Engineer: The starting design is a nanobody against an NADH dehydrogenase from Verrucomicrobiota, possibly just one domain of it.

Target: MQPLSNQTLEAIGKLVMQYPQPKSAIVPILHVLQKELWSINLDVLSFVSDMLSLPLLEVESVASFYPDFSRTQVARYDIRVCRSIACGMQESNRVAEILLHKLGCPAFGLPSADNNYSVDFCECLACCDQGPNVKINHAVFHKITPEKANAFVEYIKNEFLYNEPSS

Starting nanobody: DVQLQASGGGSVQAGGSLRLSCVASQNISNFYVLGWYRQVPGSQRERVALINIRGNSYAGSVEGRFTISRDNAKNSIYLQMNNLKPEDSAVYYCRASNPYSYWGQGTQVTVSS

A model of the two together, with the target as the first chain:
């Protein structure tokens, strides 16, 4: 478990200065933290509480209005395939099946054995004219058709595994 | 990972002073939460003093007697404890958080009447 990046710390510092009341900075800070962290758990909420000198219950209460903050990332790379009707649902289902199998995930929403990958579905990514769309953590990839899915798997494995620290 | 080494505890008569030190294995300038906590056996750990974005803060029972400080060049956090009382006796733990907490191993403070 690593300290936050300097970029994230600078962003948090700017947000604190931008909002006159500390309570108003809770949500923007949680969004910045969520970009770097797997989950917004009680430890993270406690950090925000301590950093801003706010009661933990108040921080928890504000966070509870936003369902995305309760989402837990179960693998290093959270892969979501858009399956809205406008994105060609059957093509998207086929892509998701290929990714699931080729990345070694036992089922949708469950991580691969090495905890590197999880594959699941999401609703519309507001890019349906460029579908099938696949989101990996925060990055969106367009036009990932079943015909391209095997090459896309190799891209995913090479981009992440080769760049991962080995020791 | 960040490792914290606490020191400076000991035995002192009531009214005396102690200075606790906590040395971090890594740069602490990037930590938005630094603190000292204390625990008496059988009780929950309680916050004594904190440094955060809003400044320094203290538990009411120690305000005016304890001073928290940091020295980024030495990667150290300090707790100056003055006018010590028997109820201040506890194991004191330093903490650094960014965003998850790292804790020192604790240092015993014993204040006799």
């Amino acid at each position: 478990m690593q300290p936050l990046s300097n970029q994230t710390l600078e962003a948090i510092g700017k947000l604190v200065m931008q909002y006159p009341q500390p309570k108003s900075a809770i949500v923007p800070i949680l969004h910045v933290l969520q970009k770097e962290l797997w989950s917004i758990n009680l430890d993270v909420l406690s950090f925000v509480s301590d950093m801003l000198s706010l009661p933990l219950l108040e921080v928890e209460s504000v966070a509870s209005f936003y369902p995305d903050f309760s989402r837990t990332q179960v693998a290093r790379y959270d892969i979501r395939v858009c399956r809205s009707i406008a994105c060609g649902m059957q093509e998207s289902n086929r892509v998701a099946e290929i990714l699931l199998h080729k990345l070694g995930c036992p089922a949708f929403g469950l991580p691969s054995a090495d905890n590197n990958y999880s594959v699941d579905f999401c609703e519309c990514l507001a890019c349906c004219d460029q579908g099938p769309n696949v989101k990996i953590n925060h990055a969106v990839f367009h036009k990932i058709t079943p015909e391209k899915a095997n090459a896309f798997v190799e891209y995913i494995k090479n981009e992440f595994l080769y760049n991962e620290p080995s020791s | 990972d960040v490792q914290l080494q606490a020191s400076g505890g000991g035995s002192v008569q009531a009214g005396g002073s102690l200075r606790l030190s906590c040395v971090a294995s890594q740069n602490i300038s990037n930590f938005y939460v630094l603190g000292w906590y204390r625990q008496v056996p059988g009780s929950q750990r309680e916050r004594v003093a904190l440094i955060n974005i809003r400044g320094n803060s203290y538990a009411g029972s120690v305000e005016g007697r304890f001073t928290i400080s940091r020295d980024n060049a030495k990667n150290s956090i300090y707790l100056q404890m003055n006018n010590l009382k028997p109820e201040d006796s506890a194991v004191y733990y330093c903490r650094a958080s960014n965003p998850y907490s790292y804790w020192g191993q604790g240092t015993q403070v014993t204040v006799s009447s």

How does it sit?

Analyst: Every structure and binding outcome here is computed, not measured. Numbering runs sequentially along each chain, not by an antibody scheme. CDR1 lies against the target's helical Leu9, Ile12, Phe47 and Met51, CDR2 covers the target's Asp50 to Ser53, and CDR3 reaches its N-terminus. The binder's Arg47 and Arg95 form salt bridges with target Asp50.

Engineer: The opening round is p.Tyr32His. The binder's Tyr32 packs against target Leu9, Ile12, Phe47 and Met51 and hydrogen-bonds to the Leu9 backbone. What happens?

Analyst: The variant is a far poorer predicted binder, with no reliable placement on the target. A smaller, more polar ring probably suits this hydrophobic patch badly.

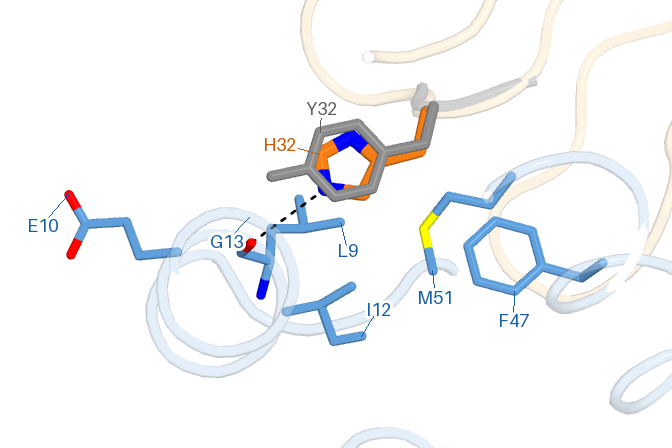
The swap p.Tyr32His near target Leu9, Ile12, Phe47 and Met51, with the old side chain gray, the new one orange and target residues blue. In every panel, a dashed line is a polar contact in that particular model; the discussion ignores those that don't recur across predictions.

Engineer: What about p.Tyr102Gly? That CDR3 tyrosine hydrogen-bonds to the backbone of target Met1.

Analyst: It is predicted to impair binding severely, and the docking becomes uncertain. Beyond that bond, glycine may cost the base of the loop its support.

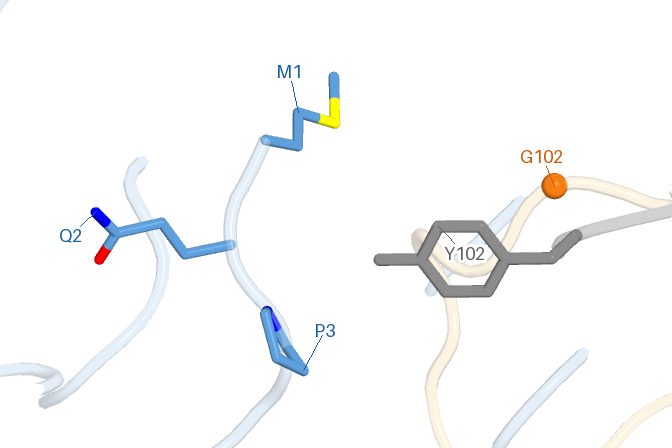
The swap p.Tyr102Gly beside target Met1, Gln2 and Pro3.

Engineer: And p.Ser97Asn, where the CDR3 serine only grazes target Phe47?

Analyst: Affinity is expected to fall sharply, and no dependable pose emerges. So light a contact doesn't explain that, though there may be little room for a larger side chain.

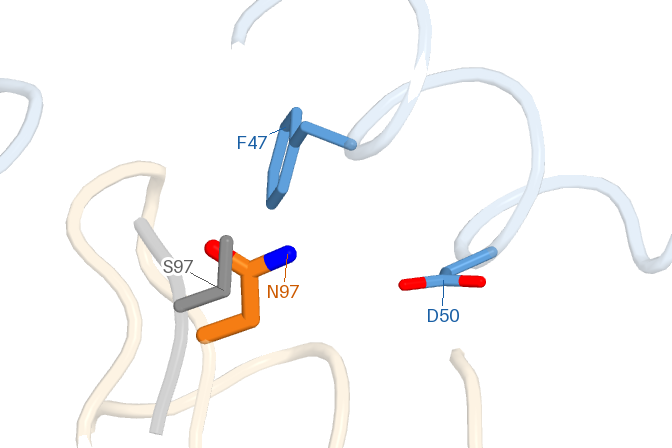
The swap p.Ser97Asn near target Phe47 and Asp50.

Engineer: How does p.Tyr32Arg fare, replacing the ring that lies on target Leu9, Ile12, Phe47 and Met51?

Analyst: This is a much poorer predicted binder, without a trustworthy pose. Burying a charge among those nonpolar side chains is probably costly.

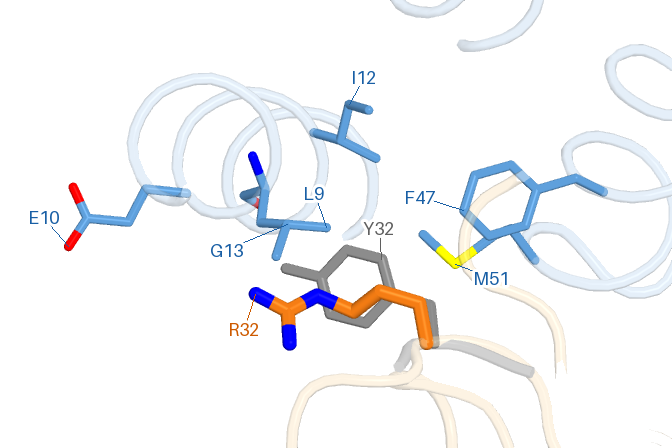
The swap p.Tyr32Arg with target Leu9, Ile12, Phe47 and Met51.

Engineer: Take p.Tyr100Val. The binder's Tyr100 rests against target Met1, Asp43 and Val44.

Analyst: The swap is expected to reduce affinity. Valine touches target Met1 and Gln2, and the binder's Pro99 picks up Met1, but the shorter side chain no longer reaches Asp43 or Val44. Uncovering that surface may be the cost.

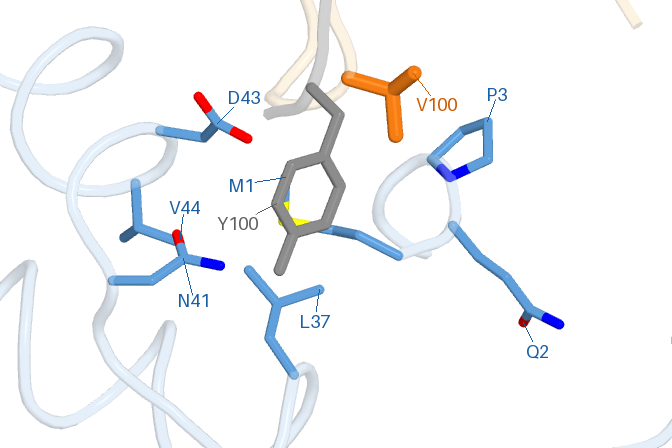
The swap p.Tyr100Val among target Met1, Gln2, Asp43 and Val44.

Engineer: Its neighbour Pro99 sits against target Leu4, Leu37 and Phe47. What does p.Pro99Glu do?

Analyst: It is predicted to impair binding greatly, leaving the complex ill-defined. A carboxylate would likely shed water there without finding a polar partner.

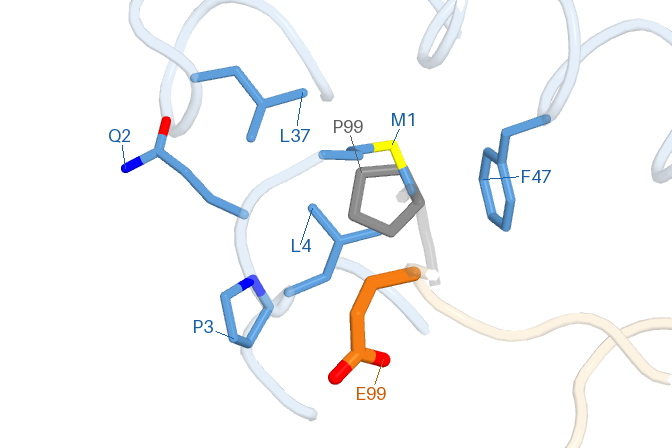
The swap p.Pro99Glu facing target Leu4, Leu37 and Phe47.

Engineer: In CDR1, Val33 contacts target Phe47, Asp50 and Met51. How about p.Val33Ile?

Analyst: That makes a poorer predicted binder. Isoleucine keeps those contacts, but the binder's Tyr32 loses target Ile12 and Phe47, and its Asn52 loses Met51. The extra methyl seems to push its neighbours off the surface. The starting design remains the running best.

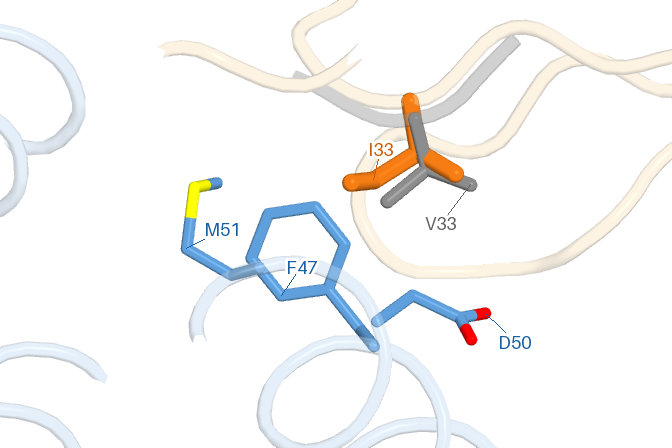
The swap p.Val33Ile against target Phe47, Asp50 and Met51.

Engineer: Then comes p.Arg54Ile in CDR2, where the arginine lies along target Pro22, Leu52 and Ser53.

Analyst: This is predicted to improve binding and becomes the running best. Isoleucine keeps target Pro22 and Leu52 while releasing Ser53. Arginine has no salt bridge here, so a compact hydrocarbon plausibly covers the same nonpolar spot without the cost of a charge.

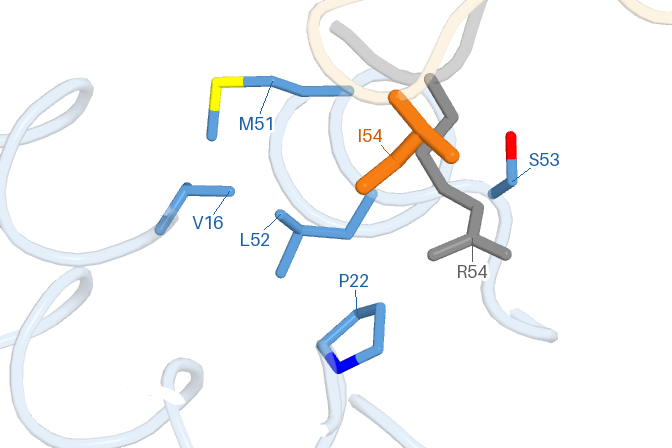
The swap p.Arg54Ile by target Pro22, Leu52 and Ser53.

Engineer: On that design, the binder's Pro99 touches target Leu4 and Phe47. What comes of p.Pro99Leu?

Analyst: The swap is expected to enhance affinity, so it joins p.Arg54Ile in the running best. Leucine adds target Met1, Leu37 and Val44, apparently filling the hydrophobic hollow more fully. Elsewhere, the binder's Tyr32 gains target Gly13 and its Ile54 regains Ser53, while its Asn30 leaves Asn6 and Leu9 and its Asn98 leaves Pro3.

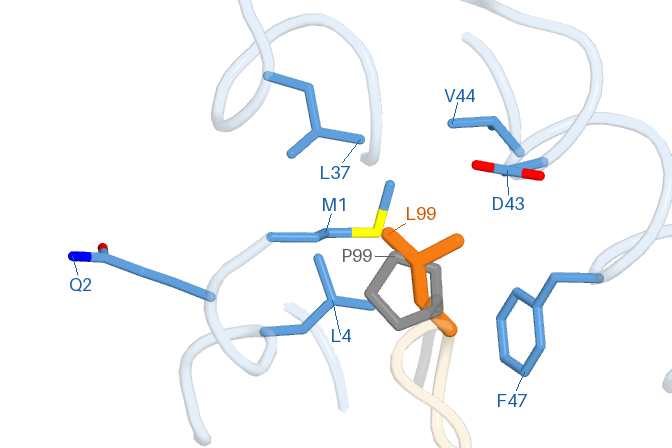
The swap p.Pro99Leu among target Met1, Leu4, Leu37, Val44 and Phe47.

Engineer: Now p.Tyr32Leu+p.Ile54Leu+p.Ser97Pro. Tyr32 covers target Leu9, Ile12, Gly13, Phe47 and Met51, Ile54 meets Pro22, Leu52 and Ser53, and Ser97 brushes Phe47.

Analyst: Together they give a far poorer predicted binder. The binder's Leu32 holds only target Leu9 and Met51, without backbone hydrogen bonds. Its Leu54 trades Ser53 for Val16, and its Pro97 makes no lasting contact. Losing the ring or bending CDR3 could be responsible, but the effects can't be separated.

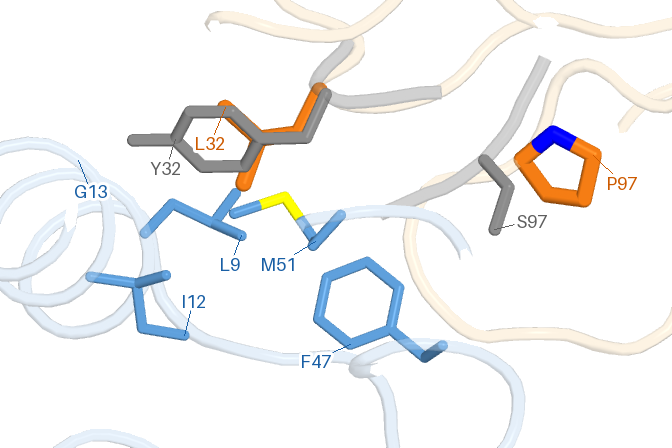
The swaps p.Tyr32Leu and p.Ser97Pro near target Leu9, Ile12, Gly13, Phe47 and Met51.

Engineer: And p.Tyr32Phe? Besides its packing, the tyrosine hydrogen-bonds to the backbone of target Leu9 and Gly13.

Analyst: Predicted binding is essentially unchanged, and the running best keeps tyrosine. Phenylalanine loses the hydrogen bonds but retains all the packing, suggesting that the ring matters more than the hydroxyl.

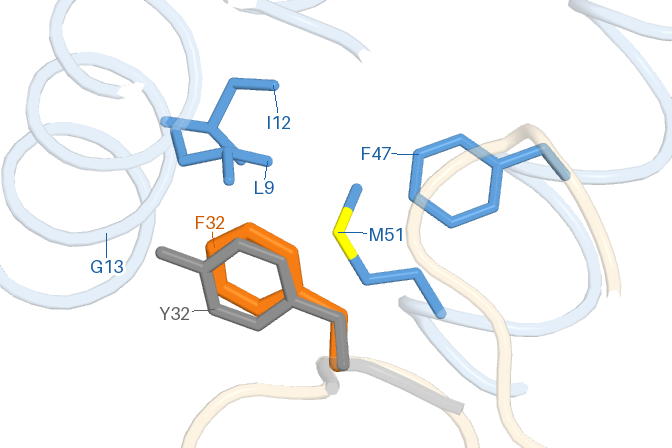
The swap p.Tyr32Phe against target Leu9, Ile12, Gly13, Phe47 and Met51.

Engineer: Consider p.Ile53Leu+p.Ser57Glu+p.Tyr100Val. The binder's Ile53 contacts target Val16 and Met51, its Ser57 skims Ser53, and its Tyr100 now touches only Met1.

Analyst: The combination is a better predicted binder, and all three enter the running best. The binder's Leu53 keeps its packing and adds a backbone-to-backbone hydrogen bond with target Met51. Its Glu57 hydrogen-bonds to target Ser53, its Val100 stays on Met1, and its Leu99 gains Asp43, though its Tyr32 loses Gly13 and its Ile54 loses Ser53. The new hydrogen bonds may help, but no swap can be credited alone. Valine, unfavorable earlier, may cost less now that Leu99 covers target Val44.

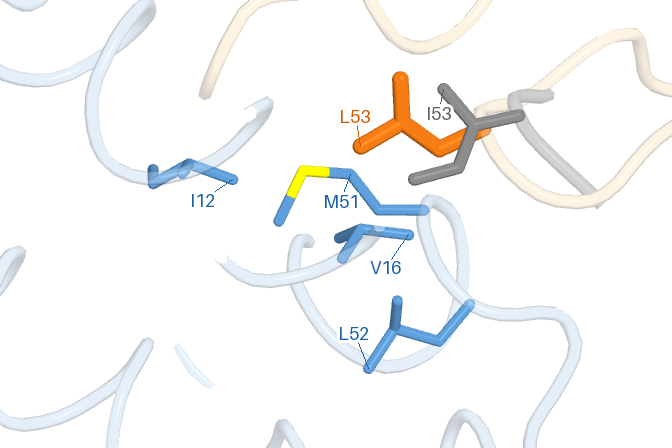
The swap p.Ile53Leu beside target Val16 and Met51.

Engineer: What of p.Tyr32Val+p.Val33Tyr+p.Asn98Phe? Tyr32 lies on target Leu9, Ile12 and Met51, Val33 on Phe47, Asp50 and Met51, and Asn98 on Leu9.

Analyst: A steep drop in affinity is expected, and no convincing pose is found. Removing the ring at binder position 32 and crowding position 33 would both fit earlier rounds, but neither is isolated from the other or from the swap at 98.

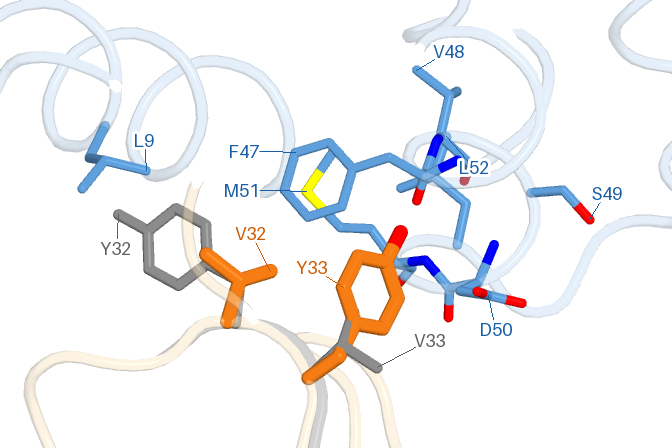
The swaps p.Tyr32Val and p.Val33Tyr, laid onto the earlier design's pose, near target Leu9, Phe47, Asp50 and Met51.

Engineer: In CDR2, Asn52 hydrogen-bonds to target Ser53 and the Asp50 backbone, and touches Met51. How does p.Asn52Arg do?

Analyst: It is predicted to impair binding heavily. Arginine keeps those interactions and even adds a salt bridge to target Asp50. However, the binder's Val33 loses Phe47, its Leu50 loses Asp50, and its Leu53 loses the backbone bond to Met51. The bulk probably disturbs a close fit, outweighing gains at the binder's Ile54 and Asn98, and Asp50 already has arginine partners.

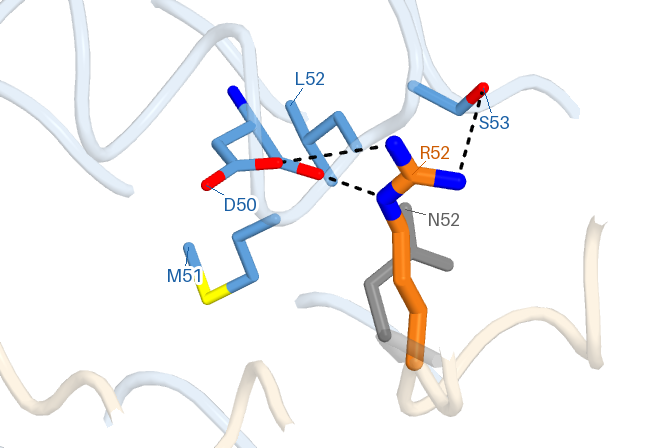
The swap p.Asn52Arg by target Asp50, Met51 and Ser53.

Engineer: And p.Leu99Glu? That leucine nestles among target Met1, Leu4, Leu37, Asp43, Val44 and Phe47.

Analyst: The result is a far poorer predicted binder with no settled pose. As before, glutamate likely suffers in this greasy hollow, and target Asp43 may repel it.

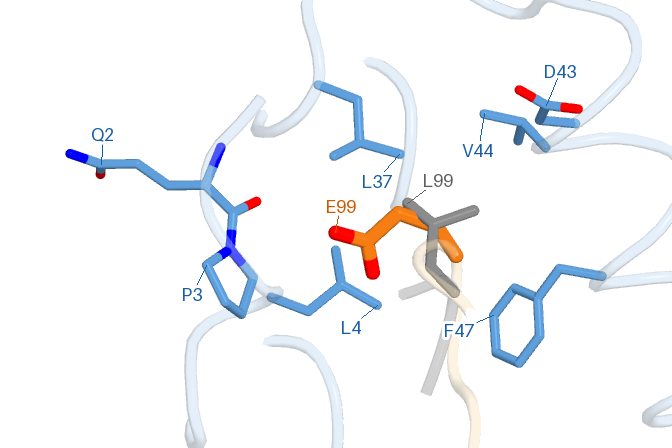
The swap p.Leu99Glu facing target Leu4, Leu37, Asp43, Val44 and Phe47.

Engineer: Which design is best overall?

Analyst: The one carrying p.Ile53Leu+p.Arg54Ile+p.Ser57Glu+p.Pro99Leu+p.Tyr100Val. It is a far better predicted binder than the start, with a confidently modelled interface.

Final nanobody: DVQLQASGGGSVQAGGSLRLSCVASQNISNFYVLGWYRQVPGSQRERVALINLIGNEYAGSVEGRFTISRDNAKNSIYLQMNNLKPEDSAVYYCRASNLVSYWGQGTQVTVSS

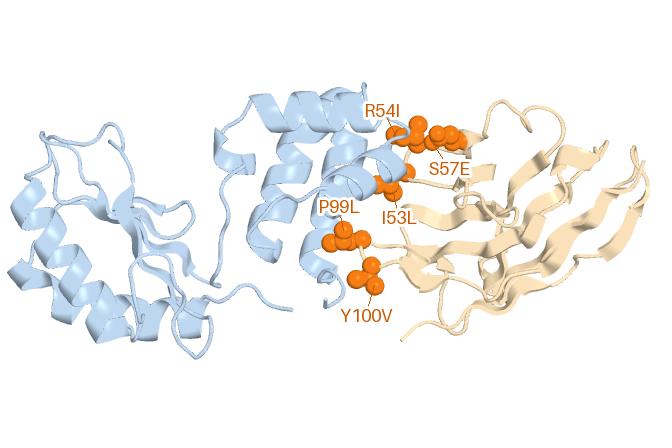
The whole final complex, with the target pale blue, the binder pale orange and side chains that differ from the start as orange spheres.

Engineer: So what does this target want from a binder?

Analyst: The predictions favor hydrophobic side chains of fitting size: tyrosine or phenylalanine at binder position 32 over target Leu9, Ile12 and Met51, valine at 33, isoleucine at 54 on target Pro22 and Leu52, and leucine at 99 against target Leu4, Leu37, Val44 and Phe47. The binder's compact Asn52 supplies hydrogen bonds, while its Arg47 and Arg95 pair with target Asp50, though neither arginine is varied. Its Leu53, Glu57 and Val100 are supported only as a set.

The predictions disfavor charge at binder positions 32 and 99, histidine at 32, extra bulk at 33 and 52, asparagine in place of Ser97, and glycine in place of Tyr102. An added salt bridge is no predicted gain when the surrounding fit suffers.